# Nanobody mutations against exodeoxyribonuclease VIII

The target is exodeoxyribonuclease VIII from Sphingobacterium, possibly a single domain of it.

Target sequence: MERLFTDVMIDIETLDTTPTSVILSIGAVPFNIGDGQAGQEYSSKCNVSMQVRDGHTIGMETLKWWIEQDAGVLSNSLSGGEWVRRSVENLNDFISEKCVDEVRLWSNSPSFDLVILKNALNNPWPFPFWRERDVRTFVAIRSEIAKEFARKATHDPVDDCLRQIDMVCAVYWDLNGISI

Starting nanobody, numbered sequentially along the chain: EVQLVESGGGLVQAGDSLRLSCTASGRSPNTFIRAWFRQAPGKEREFVSVIITFDGKTDYADSVRGRFSISADSAKNTVYLQMNSLKPEDTAVYYCAVIGLNIPFLFRSESGAAHWGQGTQVTVSS

Modelled complex:
Amino acid sequence: MERLFTDVMIDIETLDTTPTSVILSIGAVPFNIGDGQAGQEYSSKCNVSMQVRDGHTIGMETLKWWIEQDAGVLSNSLSGGEWVRRSVENLNDFISEKCVDEVRLWSNSPSFDLVILKNALNNPWPFPFWRERDVRTFVAIRSEIAKEFARKATHDPVDDCLRQIDMVCAVYWDLNGISI
Amino acid sequence: EVQLVESGGGLVQAGDSLRLSCTASGRSPNTFIRAWFRQAPGKEREFVSVIITFDGKTDYADSVRGRFSISADSAKNTVYLQMNSLKPEDTAVYYCAVIGLNIPFLFRSESGAAHWGQGTQVTVSS
Repeated sequence: MERLFTDVMIDIETLDTTPTSVILSIGAVPFNIGDGQAGQEYSSKCNVSMQVRDGHTIGMETLKWWIEQDAGVLSNSLSGGEWVRRSVENLNDFISEKCVDEVRLWSNSPSFDLVILKNALNNPWPFPFWRERDVRTFVAIRSEIAKEFARKATHDPVDDCLRQIDMVCAVYWDLNGISI
Repeated sequence: EVQLVESGGGLVQAGDSLRLSCTASGRSPNTFIRAWFRQAPGKEREFVSVIITFDGKTDYADSVRGRFSISADSAKNTVYLQMNSLKPEDTAVYYCAVIGLNIPFLFRSESGAAHWGQGTQVTVSS
């Protein structure tokens, strides 16, 4: 039987910065904050055209930003992909399968990532709000440690999840007073 | 999975210096406790040095303290072992390792290692 994880890190890439934003991709990595082990990731590419038809939004400043970073990556992201509701349903099923009932849902930050995911889902969000954890707030307790894991933004939400797990686990480990 | 690749081993004379490198790659988090172990022929693998990469704290085996220095370059996800004043007794295969977060009292024991490199040979002739 596979081990159940206590925590999940979630990251999304979007074309806007509002609750109705078009989602390009979703990444999630289950992990145990106590021992630092991480499990197999969830990754989904979301269909942009279907979301636009459904009234999801594209922000011009966000679009300009993507073009400036890598227009080829953006171009690839604009075709194909899964129906966003299915992607979010599959994410929630993944979390329920891989994680304990009391799972903590981490993102940087829930007021962005989770709000947008909740808006993309027609069904009620299955996780209590008190399970949500904010990477930005948590790592600020030891910002000097978190800075050691800083790196350039990527276009891969799974890579960003892994970086955020590093920051969270390092801060958590340091706060528990365990040292050489 | 994280993969650890050591480099920098070789044949040197007593009194010489060598610098070993260990680069971590792959998509695995929590590789910030890094260690070197070594194994001489016919002997058990023994602790050499450890570093916590985010705060720079280090520790050393008594047999190498003052001669060896561990350091890290977080941007390259690489740790180094600078070995000065080498002795024939330092001849061994040197392994880098990642130490598990939930086994804090095993920093000096190979039982605490979650991941190992393939090893690099260091030979010190008299």

All structures and mutational effects described here come from computation, not from experiment.

## CDR2 and the surrounding loops

Step 1 applies F54M, T58V and F107Y to the starting design, the initial parent. In CDR2, Phe54 rests on target Ile145, Glu148, Phe149, Ala170 and Trp173, and Thr58 grazes target Ile180. Phe107 in CDR3 lies against target Trp173, Ile178, Ser179 and Ile180.

The variant is predicted to bind much more weakly and is discarded. It has no reliable placement on the target. Trading the flat ring at binder position 54 for a flexible methionine may be costly, though the mutations cannot be separated.

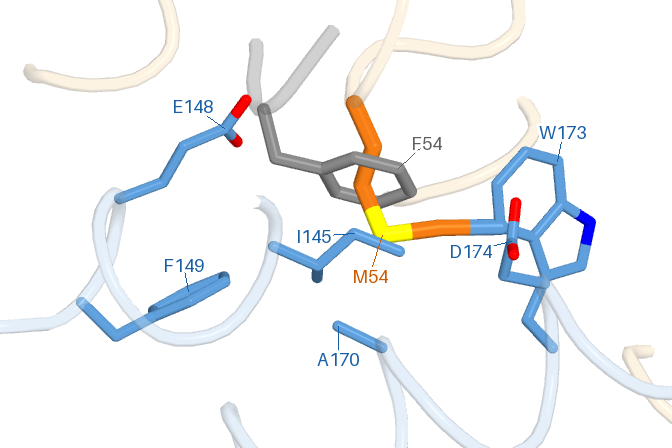
F54M beside target Ile145, Phe149 and Trp173, with the old side chain gray, the new one orange and target residues blue. In every panel, a dashed line is a polar contact in that particular model; only those that persist from model to model count as bonds in the text.

Step 2 combines T31D and A114D. Thr31 in CDR1 brushes target Asp166, while Ala114 in CDR3 has no lasting target contact.

Computed binding goes down sharply, so the parent stays. The complex is too uncertain to show new contacts, but a carboxylate beside target Asp166 would plausibly be repelled.

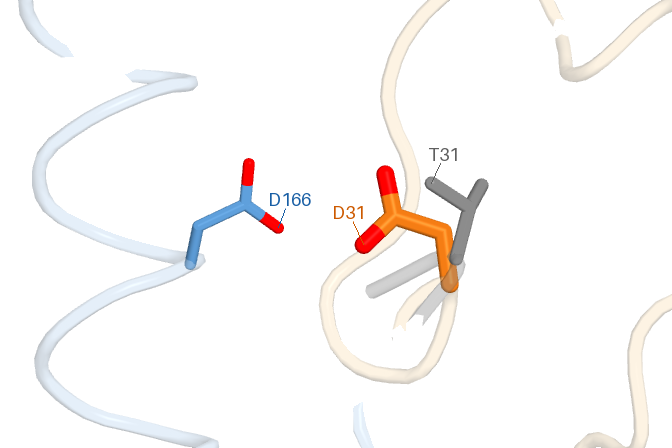
T31D near target Asp166, overlaid on the parent's pose.

Step 3 makes V50I and I52Y in CDR2. Val50 touches target Ile180, and Ile52 touches both that residue and target Trp173.

This variant is expected to be a far weaker binder and is dropped. No dependable binding geometry emerges. Tyrosine is much the larger change and may not fit the space that Ile52 occupies.

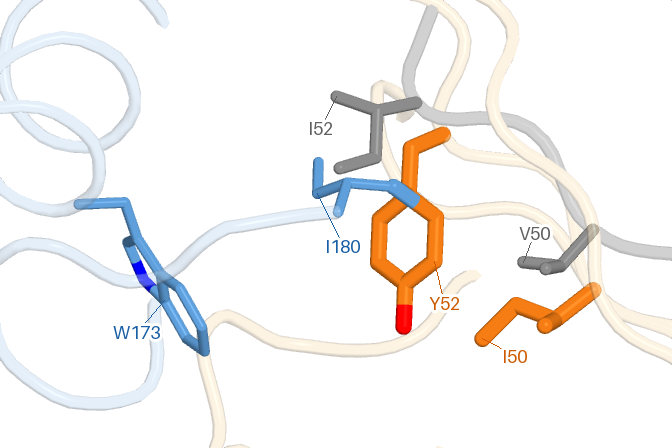
I52Y and V50I with target Trp173 and Ile180.

## CDR1 and the target's helical surface

Step 4 brings together F32W, V50I and A114K. Phe32 in CDR1 sits on target Phe149 and Ala170, Val50 meets target Ile180, and Ala114 makes no steady contact.

Predicted binding is much stronger, and this design becomes the parent. Trp32 keeps the old contacts and extends to target Cys169 and Trp173. Ile50 still meets target Ile180, Lys114 finds no stable partner, and binder Leu101 now also touches target Gly36. Fuller coverage of a hydrophobic patch by the larger indole ring is the likeliest explanation, although it is not tested alone. The presence of V50I here also points to I52Y as the problem in step 3.

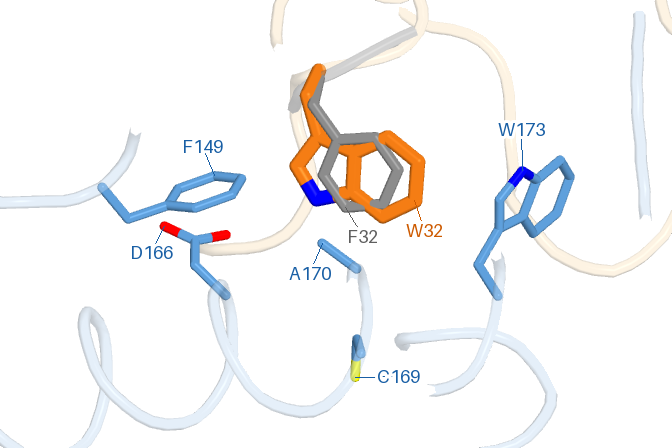
F32W among target Phe149, Cys169, Ala170 and Trp173.

Step 5 introduces R27V and P29W in CDR1. Arg27 forms salt bridges with target Asp156 and Asp159 and lies along target Val158 and Leu162. Pro29 nestles against target Ala38, Leu162 and Ile165.

Computed binding falls steeply, and the parent is kept. The variant cannot be positioned with confidence. Valine offers no charge to the aspartates, and tryptophan may be too bulky for the proline's site.

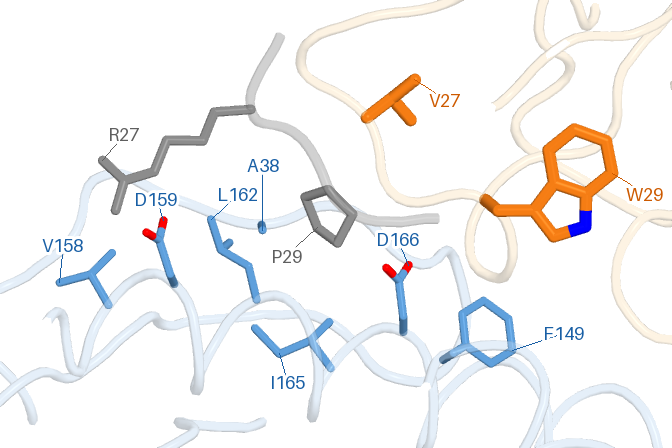
R27V and P29W on the parent's pose, near target Ala38, Asp159, Leu162 and Ile165.

Step 6 tests R27A, N30K and I52F. Arg27 pairs with the same target aspartates, and Ile52 touches target Ile180 in this parent. Asn30 contacts target Gly36 and Cys169, hydrogen bonds to the Gly36 backbone, and uses its own backbone to bond with target Asp166.

The design is predicted to bind far more weakly and is set aside. Its pose is unresolved. Lost salt bridges, a disturbed Asn30 hydrogen bond and another ring at binder position 52 could each contribute.

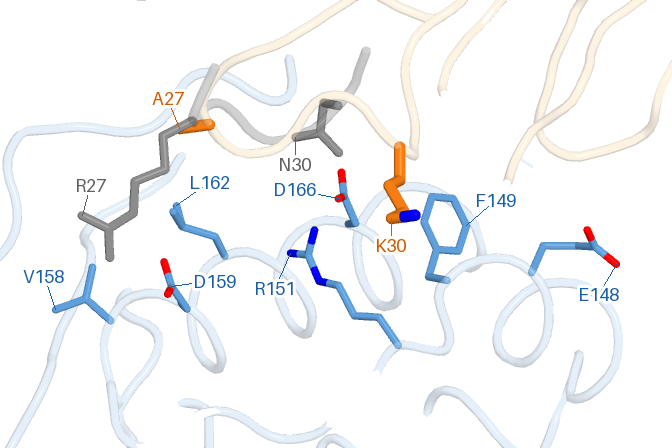
N30K and R27A on the parent's pose, near target Asp159, Leu162 and Asp166.

Step 7 pairs W32Y with F107V. Trp32 covers target Phe149, Cys169, Ala170 and Trp173, while Phe107 spans target Trp173 and the terminal stretch from Ile178 to Ile180.

Predicted binding is much weaker, leaving the parent unchanged. No trustworthy complex is obtained. Both side chains shrink, probably covering less hydrophobic surface, and tyrosine also brings a hydroxyl to a largely nonpolar site.

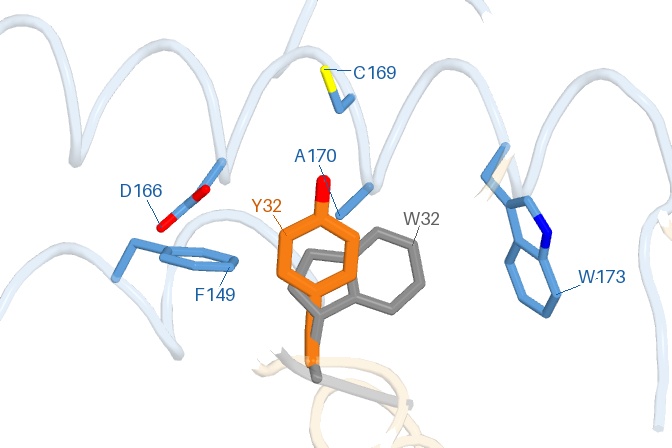
W32Y with target Phe149, Cys169, Ala170 and Trp173.

## CDR3 and CDR2 around the target's C-terminus

Step 8 makes L106G and F107Y in CDR3. Leu106 has no persistent target contact, and Phe107 lies on target Trp173, Ile178, Ser179 and Ile180.

The variant is predicted to bind more tightly and takes over as parent. Gly106 remains without a steady partner, Tyr107 retains only target Ile180, and binder Pro104 loses its contact with target Ile178. These reduced contacts do not explain the gain, though glycine might let the loop relax. Tyrosine is evidently acceptable at binder position 107 here, which makes it a less likely cause of the loss in step 1.

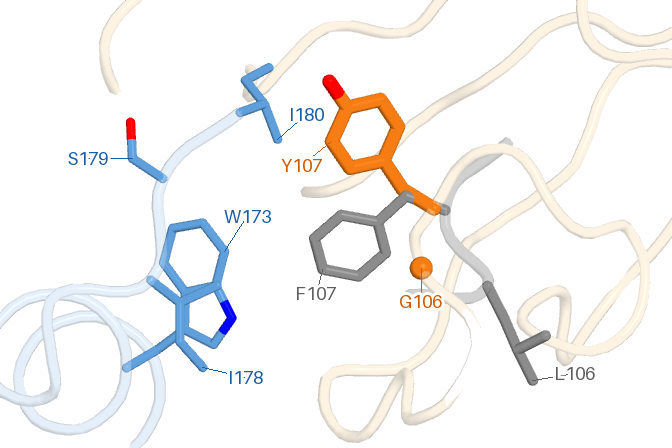
F107Y and L106G near target Trp173, Ile178, Ser179 and Ile180.

Step 9 combines I52R, F54P and L101K. Ile52 touches target Trp173 and Ile180, and Phe54 occupies the helical patch around target Ile145 and Phe149. Leu101 in CDR3 meets target Asp35, Gly36 and Trp173.

Computed binding drops markedly, and the variant is not pursued. It finds no convincing pose. Charged groups replace hydrophobic side chains next to target Trp173, while proline removes a ring and constrains the CDR2 backbone, all plausible penalties.

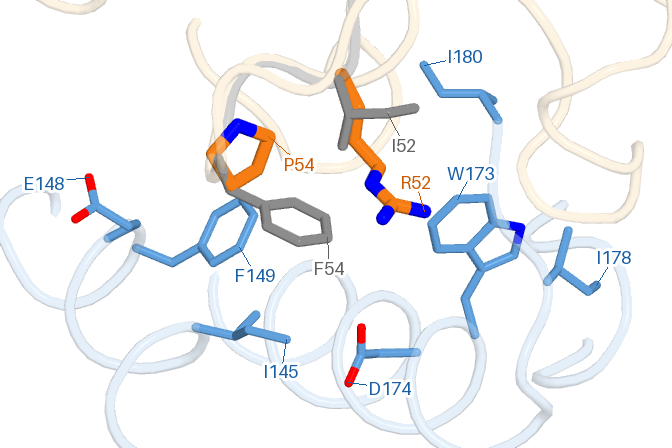
F54P and I52R on the parent's pose, near target Ile145, Phe149, Trp173 and Ile180.

Step 10 applies D55N and D59S in CDR2. Asp55 has no steady contact in this parent, although it lies near the like-charged target Asp174 in the starting design. Asp59 only skims target Ile180.

The result is expected to be a stronger binder and is adopted as the parent. Ser59 settles against target Ile180 and hydrogen bonds to its backbone, while Asn55 lightly touches target Asp174. Target Trp173 gains hydrogen bonds with binder Tyr107 and the backbone of binder Leu101, and Tyr107 also packs against it. Removing negative charge near an aspartate and the end of the target chain may allow a closer fit, but neither mutation can be credited alone.

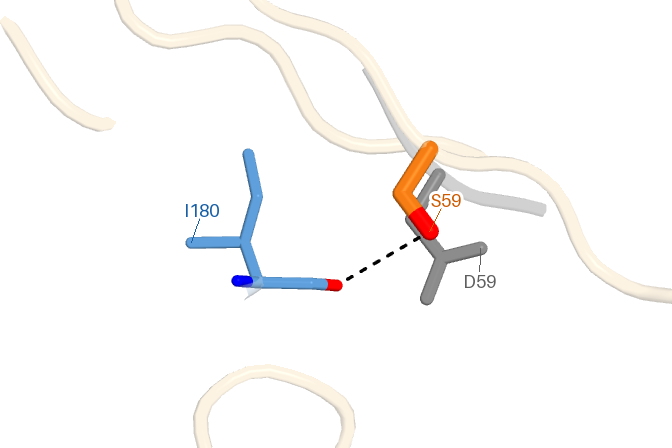
D59S beside target Ile180.

## The aromatic core and its borders

Step 11 introduces W32K and F54I. Binder Trp32 and Phe54 share target Phe149, Ala170 and Trp173. The former also reaches target Cys169, and the latter target Ile145 and Glu148.

Predicted binding is far weaker, so the parent stands. The model gives no credible arrangement of the pair. Isoleucine remains hydrophobic but lacks a broad ring face, and lysine would probably bury a charge in the same patch.

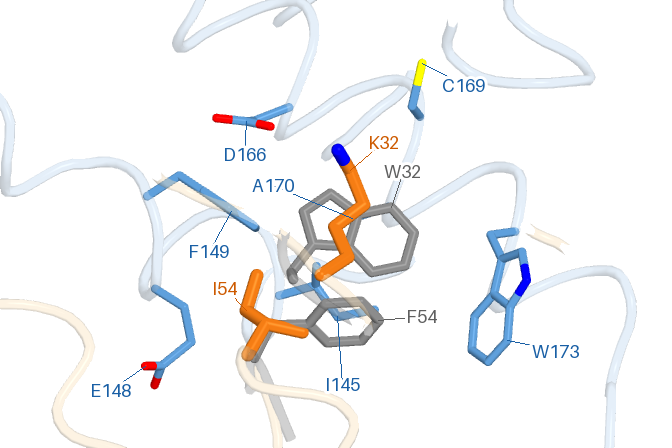
F54I and W32K on the parent's pose, near target Ile145, Phe149, Cys169 and Trp173.

Step 12 tests R27L, F54Q and S59L. Arg27 holds target Asp156 and Asp159, Phe54 lies on the patch around target Phe149, and Ser59 bonds to the backbone of target Ile180.

Computed binding goes down substantially, and the mutations are discarded. The binding mode is uncertain. The swaps appear mismatched to their sites, with leucines replacing polar partners and a polar amide replacing a hydrophobic ring.

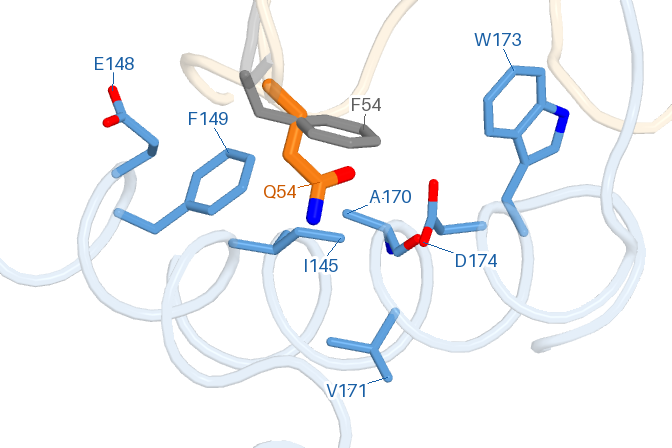
F54Q on the parent's pose, near target Ile145, Phe149, Ala170 and Trp173.

Step 13 makes R27I and P29T. Arg27 contacts target Val158 and Leu162 alongside its salt bridges, and Pro29 fits against target Ala38, Leu162 and Ile165.

The variant is expected to be a much weaker binder and is not retained. Its orientation on the target is not established. Hydrophobic bulk seems unable to replace the arginine's charge, and threonine may also loosen a loop that proline stiffens.

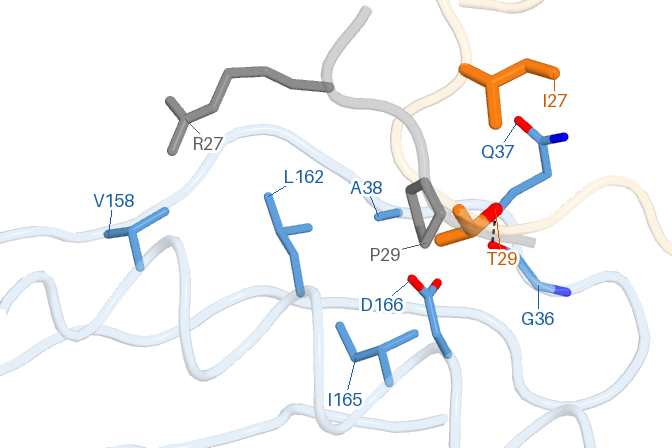
P29T and R27I near target Ala38, Val158, Leu162 and Ile165.

Step 14 pairs I33T with N55F. Ile33 in CDR1 leans on target Trp173, and Asn55 makes glancing contact with target Asp174.

The design is predicted to bind much more weakly, and the parent remains. No well-defined complex results. Threonine offers the tryptophan less nonpolar surface, and phenylalanine may crowd an acidic edge better suited to a small, neutral polar group.

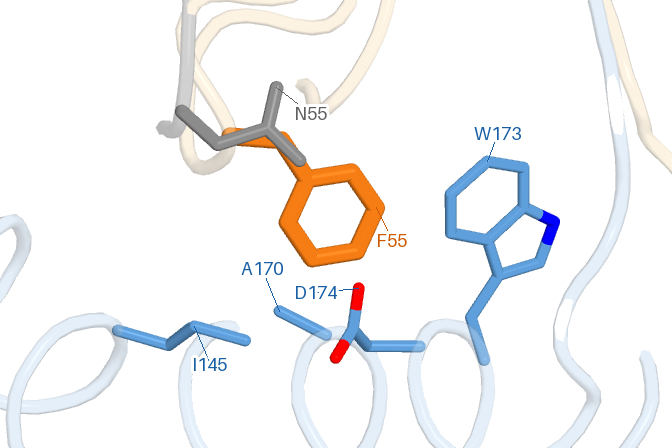
N55F on the parent's pose, near target Trp173 and Asp174.

Step 15 combines R27N and L101V. Arg27 bridges to target Asp156 and Asp159 and touches target Val158 and Leu162. Leu101 contacts target Asp35 and Gly36, and its backbone hydrogen bonds to target Trp173.

Predicted binding is again far weaker, and the variant is dropped. Asn27 hydrogen bonds to target Asp159 and touches target Leu162, but the salt bridges and the Val158 contact are gone. Val101 touches target Asp35 and Trp173, without the Gly36 contact or the backbone hydrogen bond. A neutral amide probably cannot match the arginine's ion pairs, though the shorter valine may share responsibility.

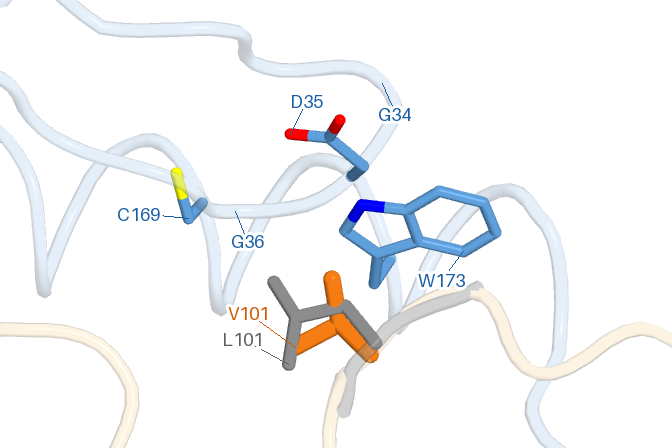
L101V near target Asp35, Gly36 and Trp173.

## The resulting interface

The best design is the one from step 10, carrying F32W, V50I, D55N, D59S, L106G, F107Y and A114K. Its interface is modelled with confidence, and it is predicted to bind far more tightly than the starting nanobody.

Final sequence: EVQLVESGGGLVQAGDSLRLSCTASGRSPNTWIRAWFRQAPGKEREFVSIIITFNGKTSYADSVRGRFSISADSAKNTVYLQMNSLKPEDTAVYYCAVIGLNIPFGYRSESGAKHWGQGTQVTVSS

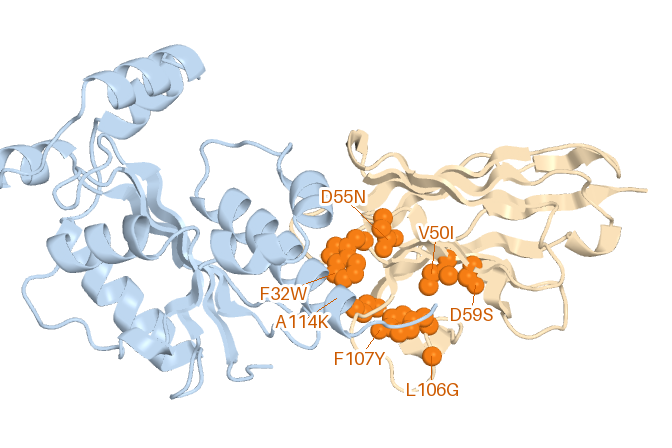
The final complex, with the target pale blue, the binder pale orange and side chains that differ from the start as orange spheres.

The predictions favor large aromatic side chains on the target's helical patch around Phe149, Ala170 and Trp173, supplied by binder Trp32 and Phe54. Aliphatic Ile33, Ile50 and Ile52 extend the binder's coverage over target Trp173 and Ile180. Binder Leu101 and Tyr107 add hydrogen bonds to target Trp173, with Leu101 also reaching the target loop at Asp35 and Gly36.

At one edge, the preferred binder has a positively charged Arg27 facing target Asp156 and Asp159, a compact Pro29 against target Leu162 and Ile165, and Asn30 bonding to target Gly36. At the other, it has small, neutral polar residues: Asn55 near target Asp174 and Ser59 at target Ile180.

Because mutations always come in combinations, these assignments are inferences. On the binder, the predictions argue against losing the charge at 27, giving up the rings at 32 or 54, placing bulky or charged groups at 52, and putting acidic side chains near the target's aspartates.